Scientist: The starting design is an 81-residue minibinder against a Mycobacterium antibiotic biosynthesis monooxygenase.

The target is MSVTVILELRFKPEEVAAGRELMGRALQDTRAFDGNLRTDVLIDEDDEAHWLIYELWESVDADEAYRRFRAGEGKLTQLPPLLAAPPVKTRYTTSDV

The binder is SKEEKVRASISALENVKKAGSGNPEIRKLVNEFIAKLRKLGLGVPNSEAQEFMQKVFNLAKKDPETDKAFWDFYDVYAPVV

Backbone model:
């Protein structure tokens, strides 16, 4: 059963350009990862440093395999210095309401 | 395993406490969160974990060694992206 992940990122204002470049490269890997059905970058109209990354995964197992990749081989060591806050990840199920 | 993740998280938090030992607020926050992890494991509510991480993030960035220890903990507890 598919799951949705919302990842909230807050960049330091002076690092938005660097964040855009880094995430542009990182999300190529995300979109190509087995089980990723969709990945969109949503940017706050009032704050270009505030992003939500919408991810649709075909299963919980696919999401967890991707996170293991980011914990190891795919670790984004350049990301923490660009951030104004720790990233927030929340996983959701889809409702038919 | 979930138990291994909890143990690794607590171990990483001890390193945050050690690096930030000159700051009583860091010691207090880390001790409180370790207690929550021992009681609830990975069942700690997201809102409580997020509040803890934001507070320690703000305090830790004042010192490079504490900042590094915080991100080591983050990578164990909440690896994302």
């Amino acid at each position: 059963m598919s799951v949705t992940v919302i990842l909230e990122l807050r960049f330091k204002p002076e690092e938005v350009a660097a964040g855009r470049e880094l995430m542009g490269r990182a999300l190529q890997d995300t979109r190509a990862f087995d089980g990723n059905l969709r990945t969109d970058v949503l940017i706050d109209e009032d704050d270009e440093a505030h992003w939500l990354i919408y991810e649709l995964w075909e299963s919980v197992d696919a999401d967890e395999a991707y996170r293991r990749f980011r914990a190891g081989e795919g670790k984004l060591t350049q990301l923490p210095p660009l951030l104004a806050a720790p990233p927030v990840k929340t996983r959701y199920t889809t409702s038919d309401v | 395993s979930k138990e291994e993740k909890v143990r690794a998280s607590i171990s990483a938090l001890e390193n945050v406490k050690k690096a930030g030992s000159g700051n009583p607020e860091i010691r207090k926050l880390v001790n409180e969160f370790i207690a929550k992890l021992r009681k609830l494991g990975l069942g700690v509510p997201n809102s409580e974990a997020q509040e803890f991480m934001q507070k320690v993030f703000n305090l830790a960035k004042k010192d490079p060694e504490t900042d590094k220890a915080f991100w080591d903990f983050y990578d164990v507890y909440a690896p994302v992206v």

How does it sit?

Colleague: The structures and binding effects here are all a model's predictions, presumably reasonable but never measured. From the binder's third helix, Q50 rests on target V88, and F57 on target A84, A85 and P86. From the fourth, F70, W71 and Y74 gather around the target's P86–P87 loop, while D75 pairs with target K75. The tail, P79 to V81, reaches target residues including L7, M23, Y66 and L76.

Scientist: Is the interaction likely to be reinforced by Q to E at position 50, where glutamine touches target V88?

Colleague: No, it's predicted to stay about as is. Glutamate keeps that contact, and the starting design remains the incumbent.

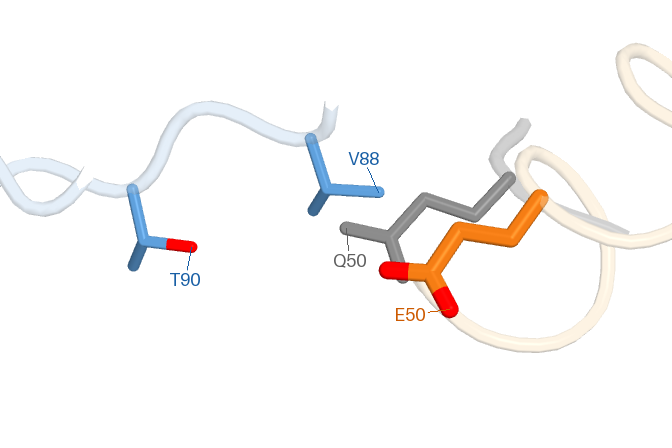
Q to E at position 50 beside target V88 and T90, with the old side chain gray, the new one orange and target residues blue. Here and below, any dashes link polar atoms that lie close in one sampled model; a bond that most other predictions lack is treated as absent in the text.

Scientist: Binder Q50 touches target V88, Y74 meets P86 and P87, and V80 meets L7 and P87. Is binding better after Q to M at position 50, Y to R at 74 and V to M at 80?

Colleague: No, it's predicted to be far worse. No reliable placement emerges, and the blame can't be assigned to one mutation.

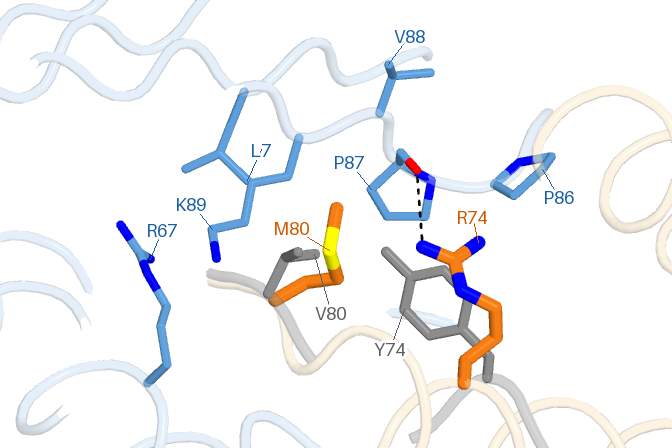
V to M at position 80 and Y to R at 74, near target L7, P86 and P87.

Scientist: Binder D75 forms a salt bridge with target K75. Is binding gained or reduced with D to F at position 75?

Colleague: Gained, in the prediction, so this becomes the incumbent. The ring lies against target K75, L76 and P80. Covering that largely nonpolar patch is probably worth more than the charge pair.

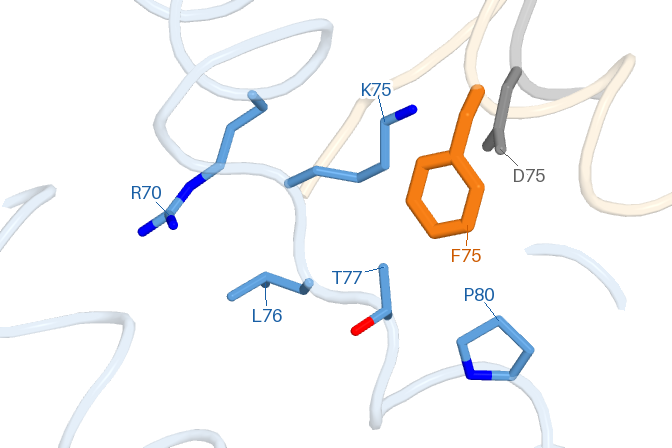
D to F at position 75, with target K75, L76 and P80.

Scientist: Binder P79 now rests on target R70 and A71. Does P to E at position 79 weaken or strengthen binding?

Colleague: It weakens predicted binding. Glutamate touches target R67 and A71, without a salt bridge. Proline's rigidity may help position the tail.

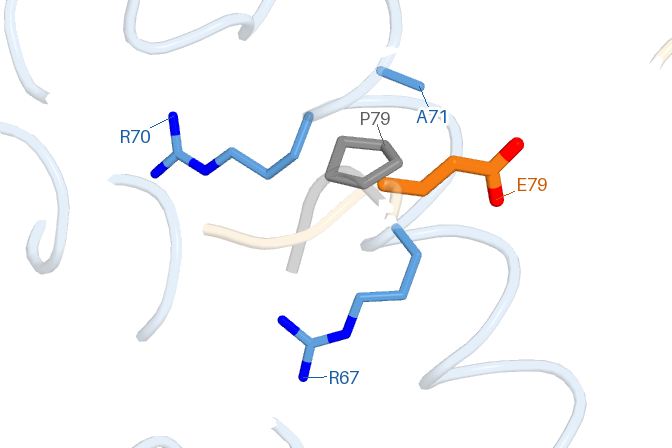
P to E at position 79, with target R67, R70 and A71.

Scientist: Binder F57 covers target A84, A85 and P86. Which binds more tightly, the incumbent or the design with F to W at position 57?

Colleague: Neither; they're modelled as about equivalent, so F57 stays. Tryptophan covers the same residues, apparently gaining nothing from its size.

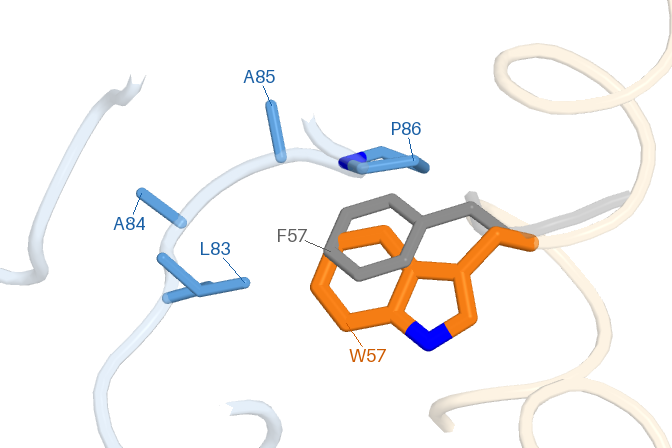
F to W at position 57, with target A84, A85 and P86.

Scientist: Binder F75 lies against target K75, L76 and P80. Is F to I at position 75 likely to reinforce the interaction?

Colleague: No, it's expected to undermine it. Isoleucine reaches only target K75, which suggests that being hydrophobic isn't enough without the ring's reach.

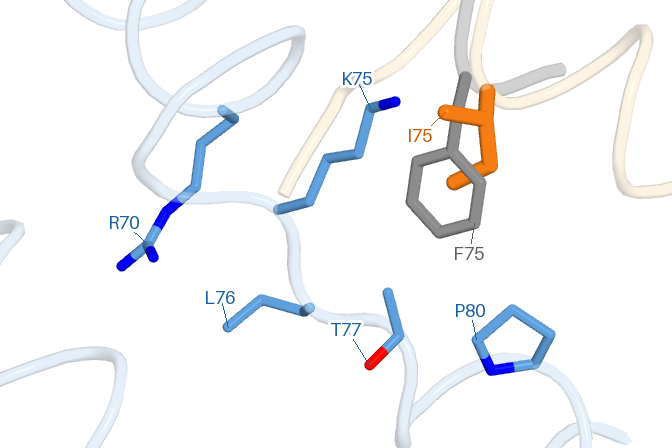
F to I at position 75, with target K75, L76 and P80.

Scientist: On that same patch, is binding better after F to S at position 75?

Colleague: No, it's computed to be worse. Serine only grazes target K75, and binder V81 loses target M23. A small polar group probably leaves the patch uncovered.

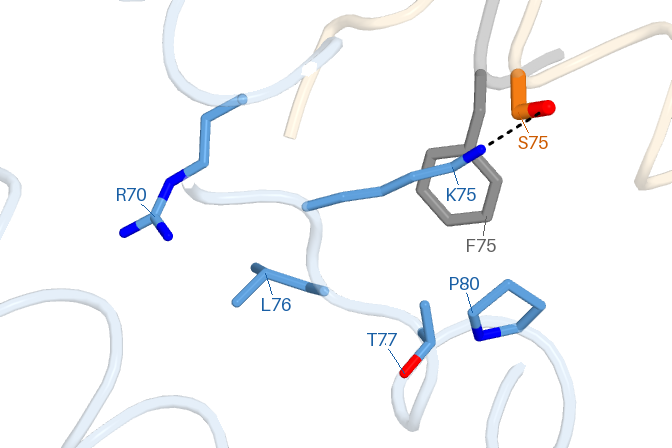
F to S at position 75, with target K75, L76 and P80.

Scientist: Binder W71 spans target P80, L83, P86 and P87. Is binding gained or reduced with W to Y at position 71?

Colleague: Sharply reduced, the model says. Tyrosine retains only target P80. Binder M53 picks up target P86 and F75 picks up T77, but these apparently can't replace tryptophan's broad double ring.

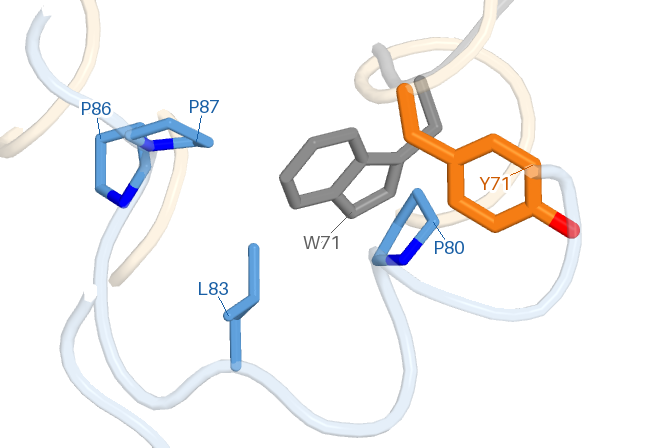
W to Y at position 71, with target P80, L83, P86 and P87.

Scientist: Binder N46 hydrogen-bonds to target K89's backbone, K61 has no lasting contact, and Y74 touches target P87. Do N to H at position 46, K to R at 61 and Y to E at 74 weaken or strengthen binding?

Colleague: Together they weaken modelled binding. Histidine bonds to target T90 instead, arginine sits near the similarly positive target K12, and glutamate hardly reaches P87. Any of these could contribute.

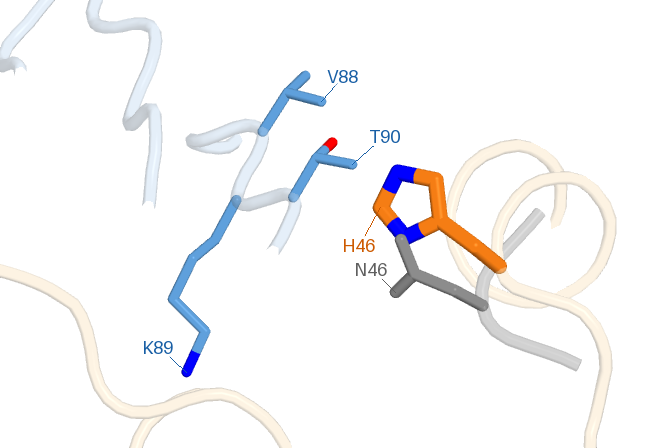
N to H at position 46, with target V88, K89 and T90.

Scientist: Take N to Y at position 46, Q to L at 50 and F to E at 75, replacing contacts with target K89, V88 and the patch around L76. Does this design or the incumbent bind more tightly?

Colleague: The incumbent, by a wide predicted margin. The variant has no dependable bound arrangement, so there are no contacts to explain the loss.

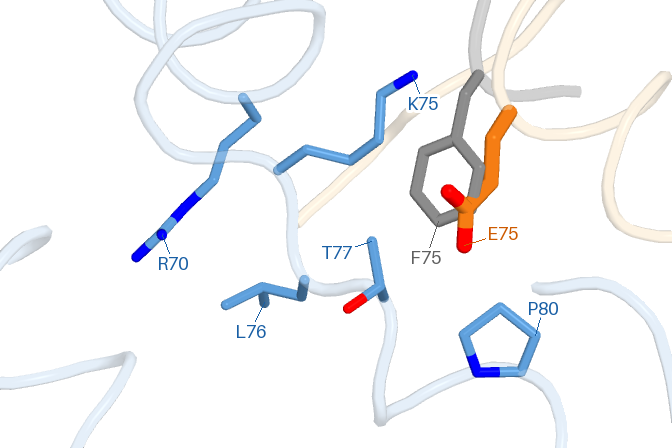
F to E at position 75, with target K75, L76 and P80.

Scientist: Binder E65, K68 and A78 make no consistent target contact. Is the interaction likely to be reinforced by E to K at position 65, K to D at 68 and A to Q at 78?

Colleague: Yes, that's the prediction, and all three join the incumbent. Glutamine leans on target K89, while the other two stay off the interface. The new contact may help, but so might the rearranged charges.

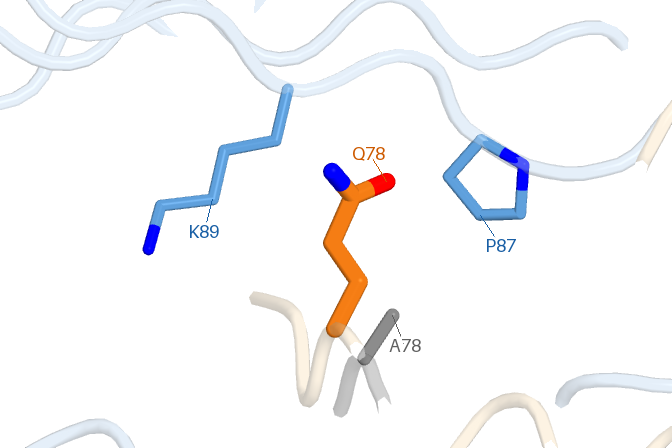
A to Q at position 78, with target P87 and K89.

Scientist: Binder V81 nestles against target M23, L27 and L76, its backbone bonding to Y66. Is binding better after V to W at position 81?

Colleague: No, it's modelled as much worse. Tryptophan lies instead against target R70, L76, L79, P80 and P87, and the Y66 bond disappears. Other tail contacts shift, and binder N46 loses its bond to target K89. The ring seems too bulky for valine's place.

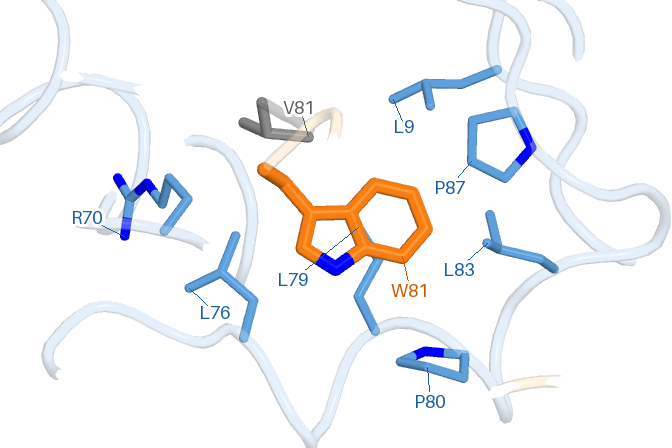
V to W at position 81, with target R70, L76, L79 and P87.

Scientist: Is binding gained or reduced with F to M at position 57, where the ring covers target A84, A85 and P86?

Colleague: Predicted binding is reduced. Methionine touches the same residues and binder M53 gains target P86, so the contacts don't explain it. Perhaps a flat ring, whether F or W, fits this loop better.

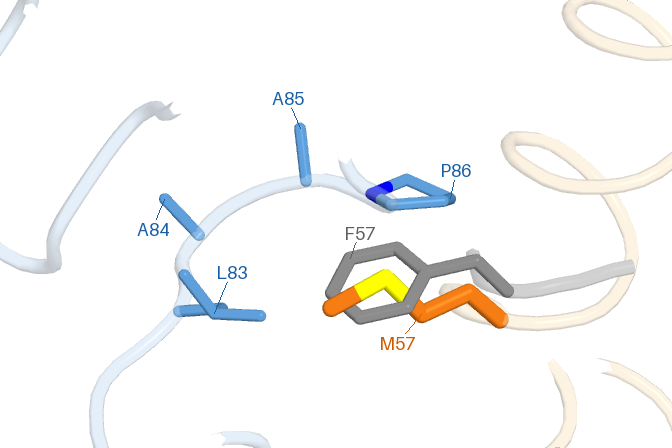
F to M at position 57, with target A84, A85 and P86.

Scientist: Binder S9 and S47 lack stable contacts, while Y74 touches target P86 and P87 and bonds to P87's backbone. Do S to I at position 9, S to R at 47 and Y to V at 74 weaken or strengthen binding?

Colleague: Neither; computed binding is roughly steady, and the incumbent stays. None of the new side chains holds a target contact. However, binder M53 meets target P86, Q78 bonds to P87's backbone, and V81's backbone bonds to R67, possibly compensating.

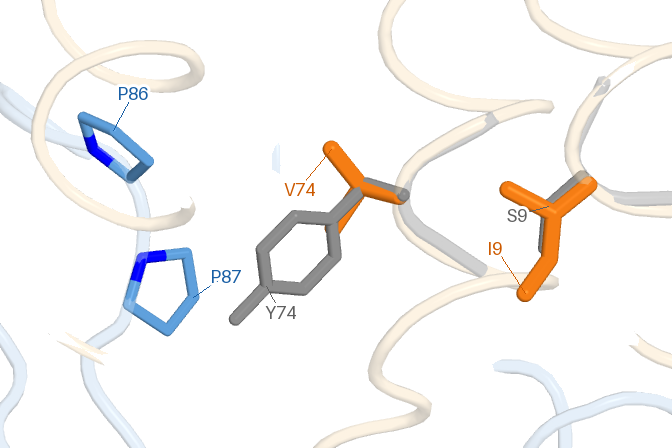
Y to V at position 74 and S to I at 9, with target P86 and P87.

Scientist: Binder M53 only brushes target P86. Compare M to F at position 53 with the incumbent: which binds more tightly?

Colleague: The variant is predicted to, and becomes the incumbent. Phenylalanine settles on target P86, plausibly because aromatic faces stack well against proline. Binder Y74 gives up P86, and V81's backbone gains a bond to target R67.

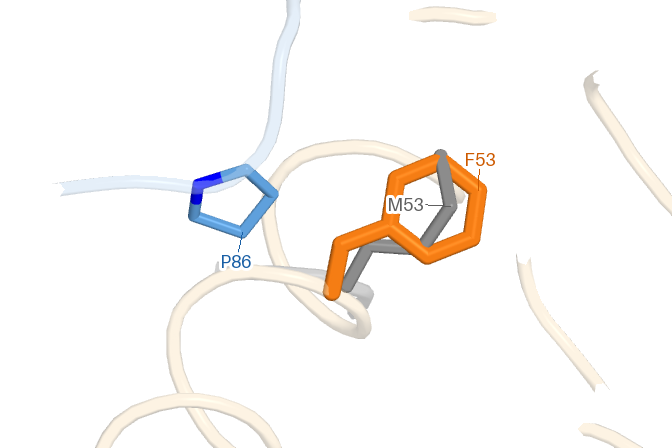
M to F at position 53, with target P86.

Scientist: Binder V81 now touches target M23, L27 and L76 and bonds to Y66 and R67. In this setting, is V to W at position 81 likely to reinforce the interaction?

Colleague: No, it's expected to undermine it severely. Tryptophan moves against target L76, L79 and P87, its backbone bonding to R70, and binder Q78 loses target K89. Again, bulk appears to displace the tail.

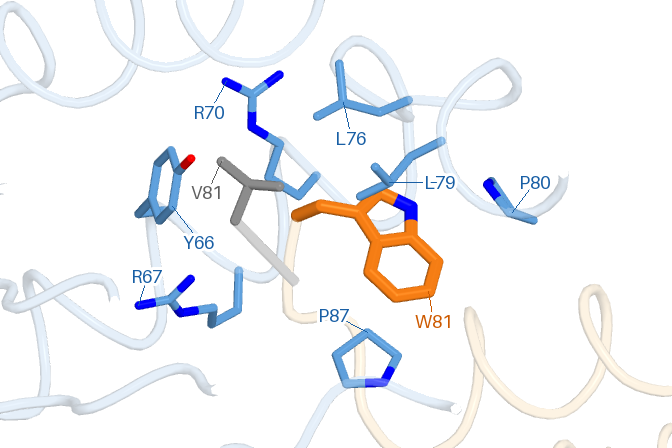
V to W at position 81, with target Y66, R67, R70 and L76.

Scientist: Starting from those same valine contacts, is binding better after V to A at position 81?

Colleague: Not better; it's about unchanged in the model, so valine stays. Alanine touches target R70 and L76 and keeps the backbone bond to Y66. Fitting there may matter more than reaching M23 and L27.

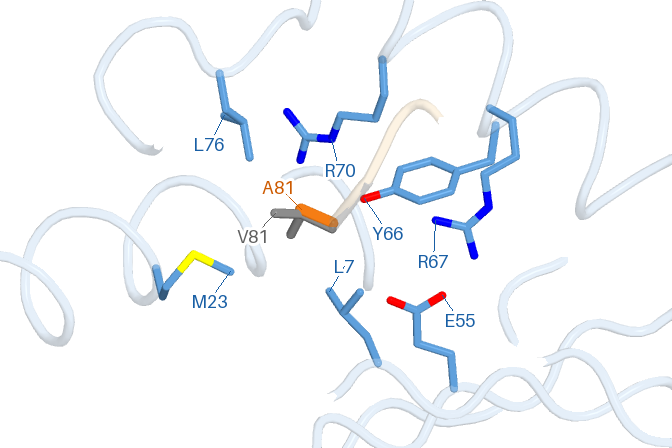
V to A at position 81, with target M23, Y66, R70 and L76.

Scientist: Which design is best overall?

Colleague: The one combining M to F at position 53, E to K at 65, K to D at 68, D to F at 75 and A to Q at 78. It's predicted to bind far better than the start, with a confidently modelled interface.

Its sequence is SKEEKVRASISALENVKKAGSGNPEIRKLVNEFIAKLRKLGLGVPNSEAQEFFQKVFNLAKKDPKTDDAFWDFYFVYQPVV

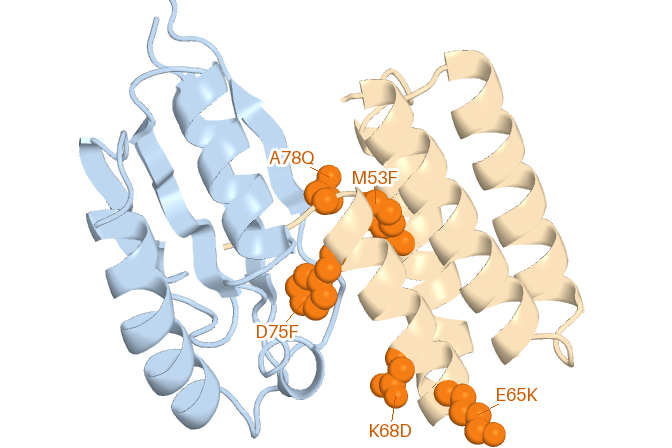
The final complex, with the target pale blue, the binder pale orange and side chains that differ from the start as orange spheres.

Scientist: So what does this target want from a binder?

Colleague: The predictions favor aromatic rings on its nonpolar, proline-rich loops: binder F53 on target P86, F or W at 57 over A84 to P86, W71 across P80, L83 and P87, and F75 on K75 and P80. In the tail they favor proline at 79 and a small residue at 81 whose backbone can bond to target Y66. Binder Q78 on target K89 may help, though it only appears alongside other mutations. Position 50 accepts Q or E, and Y74 is replaceable in at least one combination.

They disfavor losing the ring at 57 or 75, shrinking it at 71, putting glutamate at 79 or crowding position 81 with tryptophan.